# Mutations in a minibinder against a bacterial cytoplasmic protein

The target was a bacterial cytoplasmic protein, or possibly one domain of it.

Target sequence: MPVGLLTLELHIPDAQSLKDKRQVLRSLKDRLRRDFNVAVAELEHHDTWQRSVVGVVTISNEEKHVNEVLQKVLGEADRILGSFLINQAVEII

Starting minibinder sequence: MSEESRRNLREYLRLLAEVKRHARENAGTRNGSLFGALADQLERQLDQGLAEARRRGESGEAAYRNARDTAEHLLEIVRERLRRAAQ

Here is the predicted structure of the unmutated complex.
């Protein structure tokens, strides 16, 4: 069964503490887990509170369906994050 | 539950434990976080497959087989990423 990984790179320049970054990350992760059949994890543990990398994984019977799910996730993530989303990549792994 | 389903569930649990072990051994790294997410998705897949079989009035045999097969695939992904990280 194909496995998809969506990688989201975030930059939150107005964050003034790790608490601010954690709040944005928690909200994003909770919404994505609620609305999609995905698992979500922080992939890079940056010392700076303004940067993060979030991974989203999903499994399906068909590669086309995996891509469709991850494109929907990306669209929702883009809507939530706006300019905070500075890079993204989808790969079948 | 059938004998085949018991075998598939047992193998699934063994493979899942191995993915979780790799996640723990690599805790704090990008790979460790990814392996944890893969294990989470694998558990959700089995739960969803069993719930779907129940809704259709079917046995869970296909769900156990699919879970075992997916666990094998995920462990291959884990091993490949660890091999690449060693290069």

All structures and outcomes described here were computational predictions, and none was measured in the laboratory.

## Q45F

Placed in the starting design, Q45F shifted predicted binding favorably. Gln45, on binder helix 2, had only grazed target Met1, whereas phenylalanine packed against both Met1 and Ile59. Binder Asn66 also came into contact with Met1. The aromatic ring probably covered this nonpolar patch better than the amide had. The variant became the parent, the best design so far and the basis for further mutations until another surpassed it.

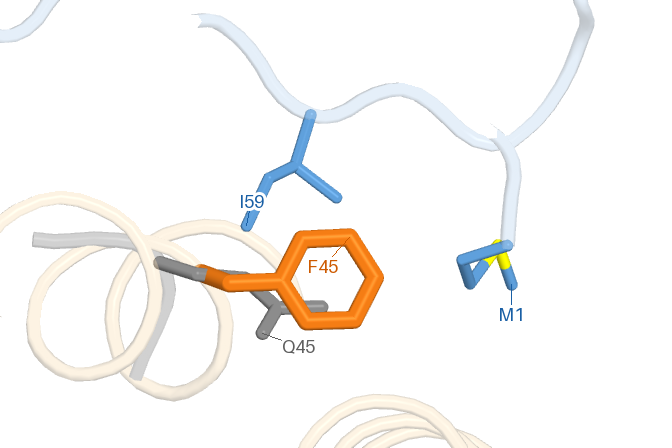
Q45F beside target Met1 and Ile59, with the old side chain in gray, the new one in orange and target residues in blue. Each close-up shows one of several predicted models, with close polar atoms joined by dashes; the text goes by what most predictions agree on, which may be fewer bonds.

## R44I

With R44I, the modelled complex appeared less stable than that of the parent. Arg44, on binder helix 2, had formed a hydrogen bond to the backbone of target Val38. Isoleucine, whose side chain cannot donate such a bond, merely brushed target Asn37.

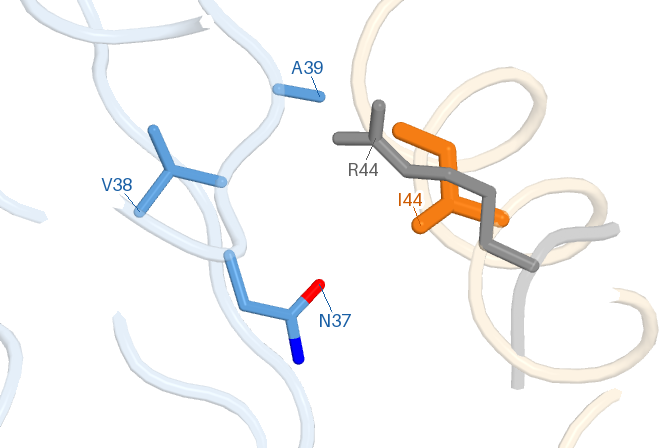
R44I with target Asn37, Val38 and Ala39.

## R30E

R30E greatly reduced predicted engagement of the target. Arg30, on binder helix 2, had rested against target Leu43 and formed a salt bridge with target Glu44. Glutamate touched both residues and gained a hydrogen bond to the backbone of target His45, but placing a negative charge beside Glu44 probably outweighed that gain.

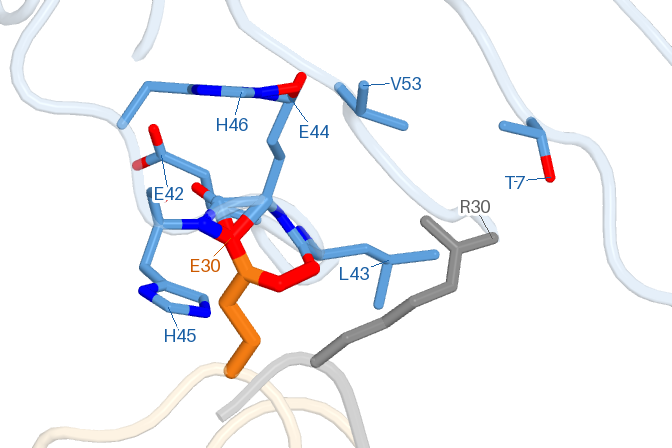
R30E near target Leu43, Glu44 and His45.

## L34A and F45D

Together, L34A and F45D pushed predicted binding sharply downward. In helix 2 of the parent, Leu34 had contacted target Leu5, and Phe45 had covered target Met1 and Ile59. The variant could not be placed reliably on the target. Shrinking one hydrophobic side chain and replacing another with a charge plausibly undermined both patches, although the two effects could not be separated.

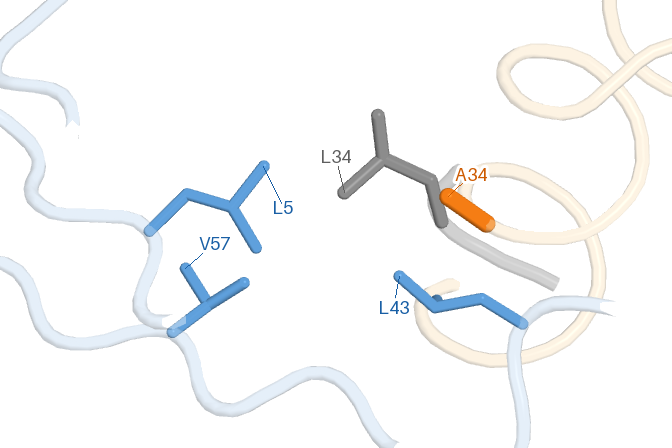
L34A with target Leu5, Leu43 and Val57.

## R30V

R30V was predicted to weaken the interface. Valine lay against target Leu43 and Glu44 but could not form the salt bridge made by binder Arg30. Its short side chain presumably offered too little surface to compensate.

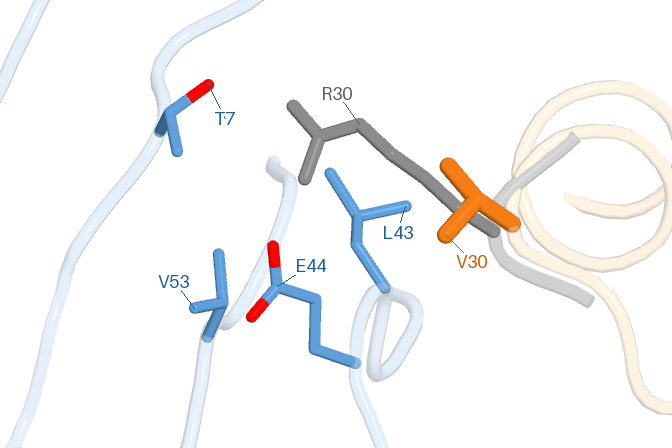
R30V with target Thr7, Leu43, Glu44 and Val53.

## R44L

Introduced into the parent, R44L shifted computed binding unfavorably. Leucine only skimmed target Asn37 and Val38, and the hydrogen bond to the Val38 backbone disappeared. Nearby, binder Ala37 lost its packing against target Val57, while binder Gln41 traded packing against target Ala39 and a bond to the Ile59 backbone for a bond to the Ala39 backbone. Both aliphatic replacements thus suggested that the reach and hydrogen bonding of Arg44 mattered.

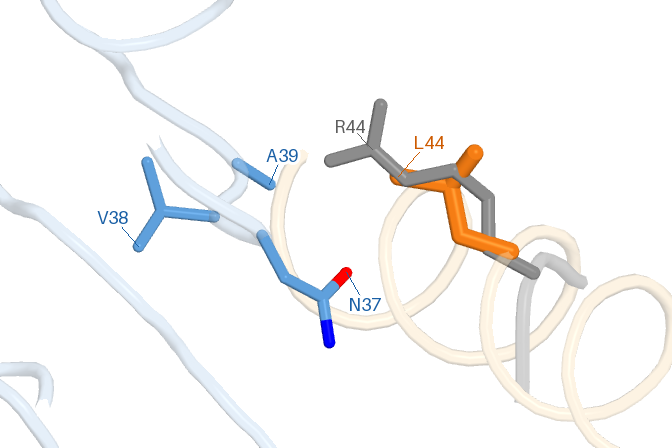
R44L with target Asn37, Val38 and Ala39.

## I77M

Carrying I77M, on binder helix 3, the predicted complex appeared less stable than that of the parent. Isoleucine and methionine both packed against target Ile93, so the contacts did not explain the difference.

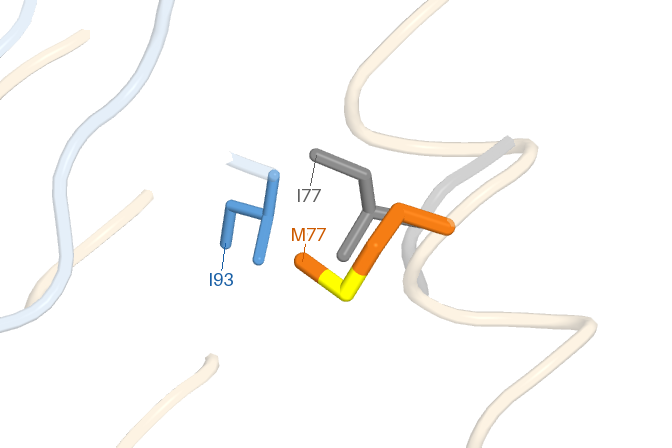
I77M beside target Ile93.

## R30Y

The effect of R30Y was an improvement in predicted target engagement. Tyrosine gave up the salt bridge with target Glu44 and packed against both Leu43 and Glu44, while binder Leu74 lost contact with target Val3. Since valine had touched the same pair and fared worse than arginine, the benefit probably came from the broad, uncharged surface of the ring. R30Y joined Q45F in the parent.

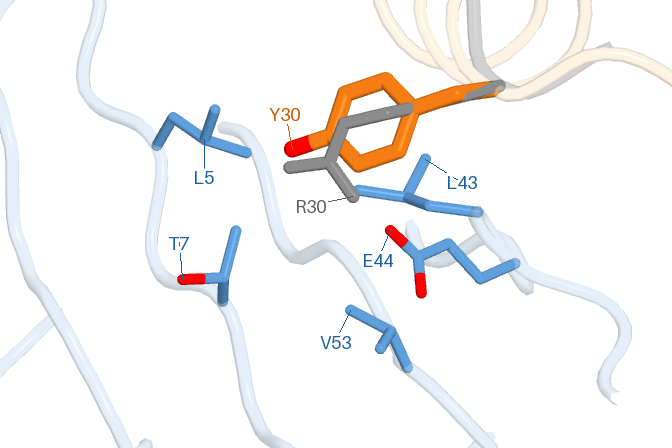
R30Y with target Leu5, Thr7, Leu43, Glu44 and Val53.

## R81E

R81E lowered predicted binding. Arg81, on binder helix 3, had formed a salt bridge with target Glu91, whereas glutamate made no persistent contact with the target. Repulsion between the two carboxylates may have contributed, so the result did not establish that the bridge itself was necessary.

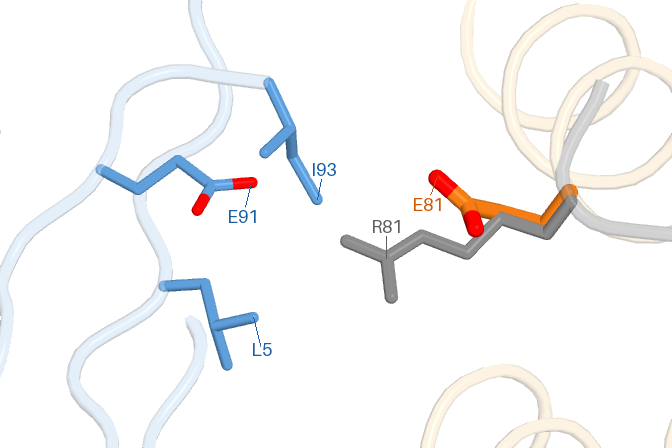
R81E with target Leu5, Glu91 and Ile93.

## S33R

S33R left the predicted strength of the interface about the same and was not retained. At this position on binder helix 2, serine and arginine each bonded to the backbone of target Glu42 and lay against Leu43. The longer side chain apparently added little.

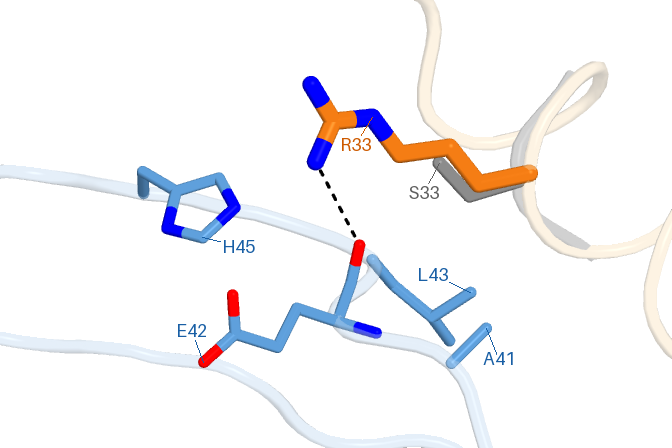
S33R with target Ala41, Glu42, Leu43 and His45.

## Q41R and T70S

Placing Q41R and T70S in the parent caused a large unfavorable shift in predicted binding. Gln41, on binder helix 2, had nestled among target Val38, Ala39, Val57, Thr58 and Ile59 and bonded to the Ile59 backbone. Thr70, on binder helix 3, had contacted target Met1 and Ile59. The binder now adopted a different pose, in which neither new residue maintained contact with the target. A long, charged arginine may have fitted poorly into the largely nonpolar site, but neither mutation was examined alone.

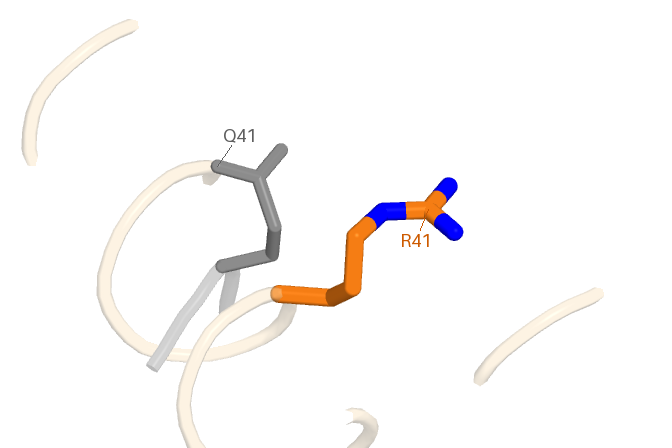
Q41R, with the old binder superimposed on the new pose and no target residue near enough to be drawn.

## Q41I and H73R

With Q41I and H73R, the modelled complex appeared about as stable as that of the parent, which was kept. Binder Ile41 preserved most of the packing of glutamine but lost both the contact and the hydrogen bond with target Ile59. On binder helix 3, His73 had lightly touched target Met1, Val3 and Ile93, whereas arginine bonded to the Ile93 backbone. The mutations may each have been neutral, or their effects may have cancelled.

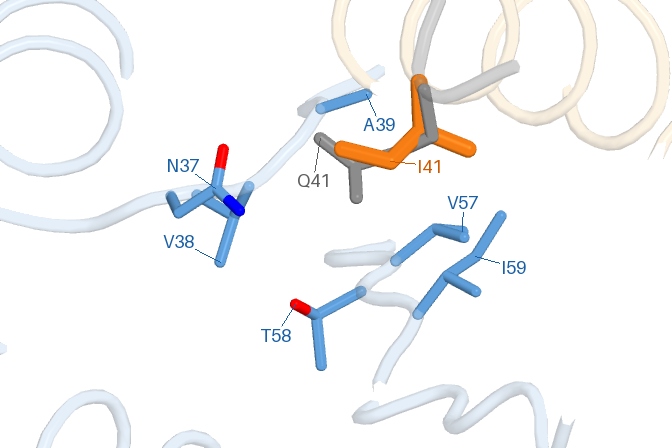
Q41I among target Val38, Ala39, Val57, Thr58 and Ile59.

## Y30R and S33R

Y30R combined with S33R reduced predicted engagement relative to the parent. Binder Arg30 recovered the salt bridge with target Glu44, and both mutated residues still packed against target Leu43. The hydrogen bond from binder position 33 moved from the backbone of Glu42 to that of Leu43. Because S33R alone had been neutral and tyrosine had already outperformed arginine, removal of the ring was the likelier cause.

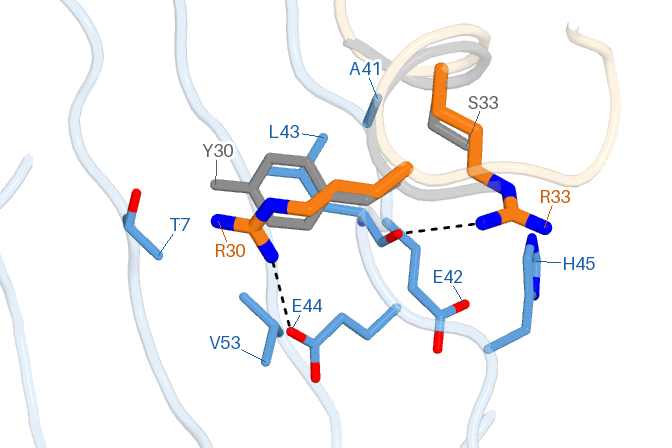
Y30R and S33R near target Glu42, Leu43, Glu44 and His45.

## L34F

L34F moved expected binding downward. Phenylalanine kept the contact that binder Leu34 had made with target Leu5 and also reached Val57. The contacts therefore gave no clear reason for the decline, although the ring may have been too bulky for this site.

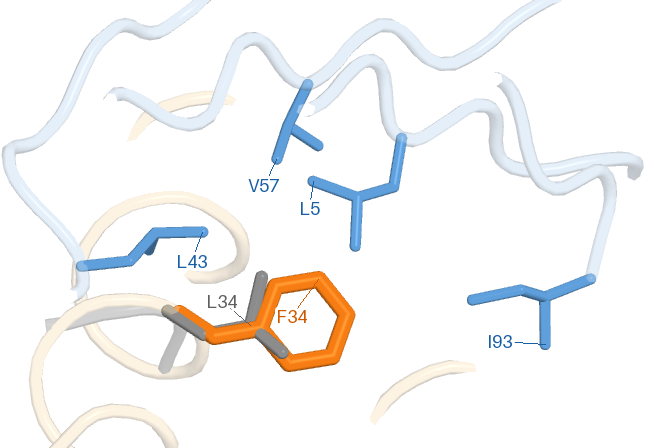
L34F with target Leu5, Leu43, Val57 and Ile93.

## L74F

The prediction for L74F was a weaker interface. Leu74, on binder helix 3, had packed against target Ile59. Phenylalanine touched both Val3 and Ile59, and binder Gln41 gained a hydrogen bond to the backbone of target Asn37. These added contacts left the poorer outcome unexplained.

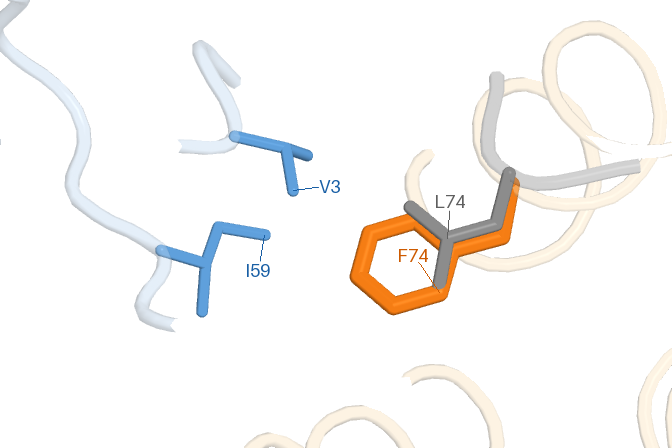
L74F beside target Val3 and Ile59.

## A37K

When placed in the parent, A37K made predicted binding far less favorable. Ala37, on binder helix 2, had made glancing contact with target Ala39, Ala41 and Val57, and no reliable binding arrangement emerged with lysine. The helix probably passed too close to the target strands here to accommodate a long, charged side chain.

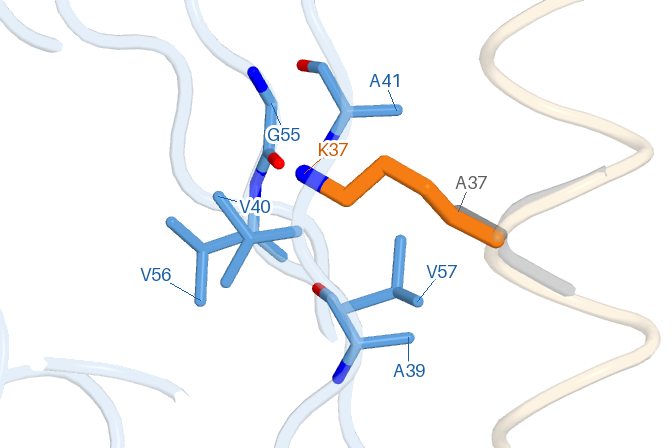
A37K superimposed on the pose of the parent, near target Ala39, Val40, Ala41 and Val57.

## Q41A and R81G

Carrying Q41A and R81G, the computed complex appeared far more stable than that of the parent, and both mutations were kept. Binder Ala41 retained packing against target Val57 and Ile59 but gave up the other contacts of glutamine, including its backbone hydrogen bond. Binder Gly81 made no lasting contact, so the salt bridge with target Glu91 was lost. Elsewhere, binder Arg44 gained packing against target Val38, binder Phe45 reached target Ser60, and binder Leu74 switched from target Ile59 to Val3.

A small residue at position 41 may have let helix 2 settle more snugly onto the target strands. Neither mutation was tried alone, however, so the gain could be assigned only to the pair.

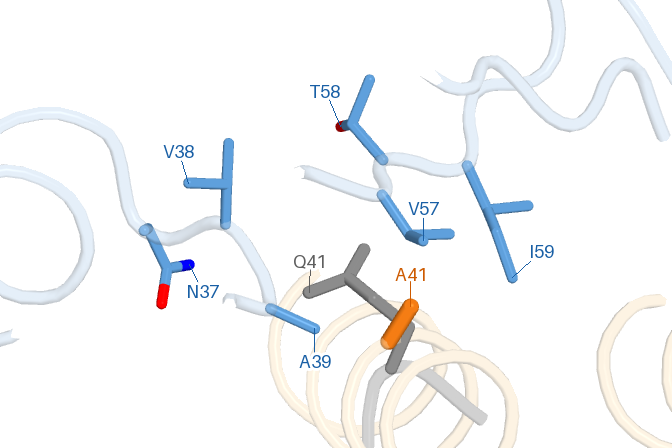
Q41A among target Val38, Ala39, Val57, Thr58 and Ile59.

## L38P

L38P drove predicted binding steeply downward. Leu38, on binder helix 2, had packed against target Val57, and the proline variant had no dependable placement on the target. Proline lacks the backbone amide hydrogen needed within a helix, so it probably distorted the main binding helix as well as removing a hydrophobic contact.

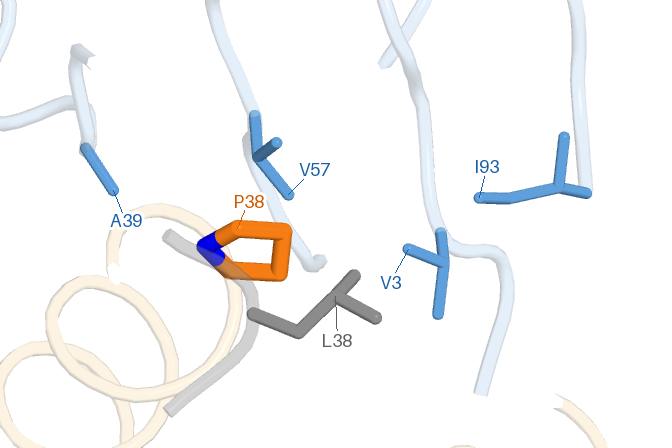
L38P superimposed on the pose of the parent, with target Val3, Ala39, Val57 and Ile93.

## R30Y, Q41A, Q45F and R81G combined

The best design overall carried R30Y, Q41A, Q45F and R81G. It was predicted to bind far better than the starting design, and its interface was modelled with confidence.

Final sequence: MSEESRRNLREYLRLLAEVKRHARENAGTYNGSLFGALADALERFLDQGLAEARRRGESGEAAYRNARDTAEHLLEIVREGLRRAAQ

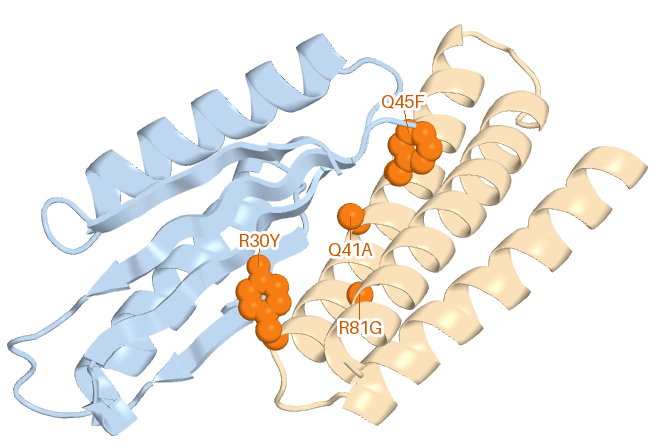
The whole final complex, with the target in pale blue, the binder in pale orange and the side chains that differ from the start as orange spheres.

The predictions favored a binder that laid a largely nonpolar face of helix 2 across the target strands, with an aromatic residue at each end: Tyr30 against target Leu43, and Phe45 against target Met1, Ile59 and Ser60. Between them, the preferred binder had leucines at 34 and 38, meeting target Leu5 and Val57, and small alanines at 37 and 41, although Ala41 was assessed only alongside Gly81. Hydrogen bonds came from binder Ser33, where arginine was also tolerated, to the backbone of target Glu42, and from binder Arg44 to target Asn37 and Val38. Binder helix 3 completed the interface, with Asn66 and Thr70 on target Met1, Leu74 on Val3, and His73 and Ile77 at Ile93.

The predictions disfavored glutamate at binder positions 30 and 81, near acidic target residues, as well as valine at 30, lysine at 37, proline at 38, aliphatic residues at 44 and methionine at 77. The pairs L34A with F45D and Q41R with T70S were also strongly disfavored. Aromatic rings helped at 30 and 45, but phenylalanine did worse than leucine at 34 and 74. Overall, a close nonpolar fit appeared to matter more than added contacts or either of the original salt bridges.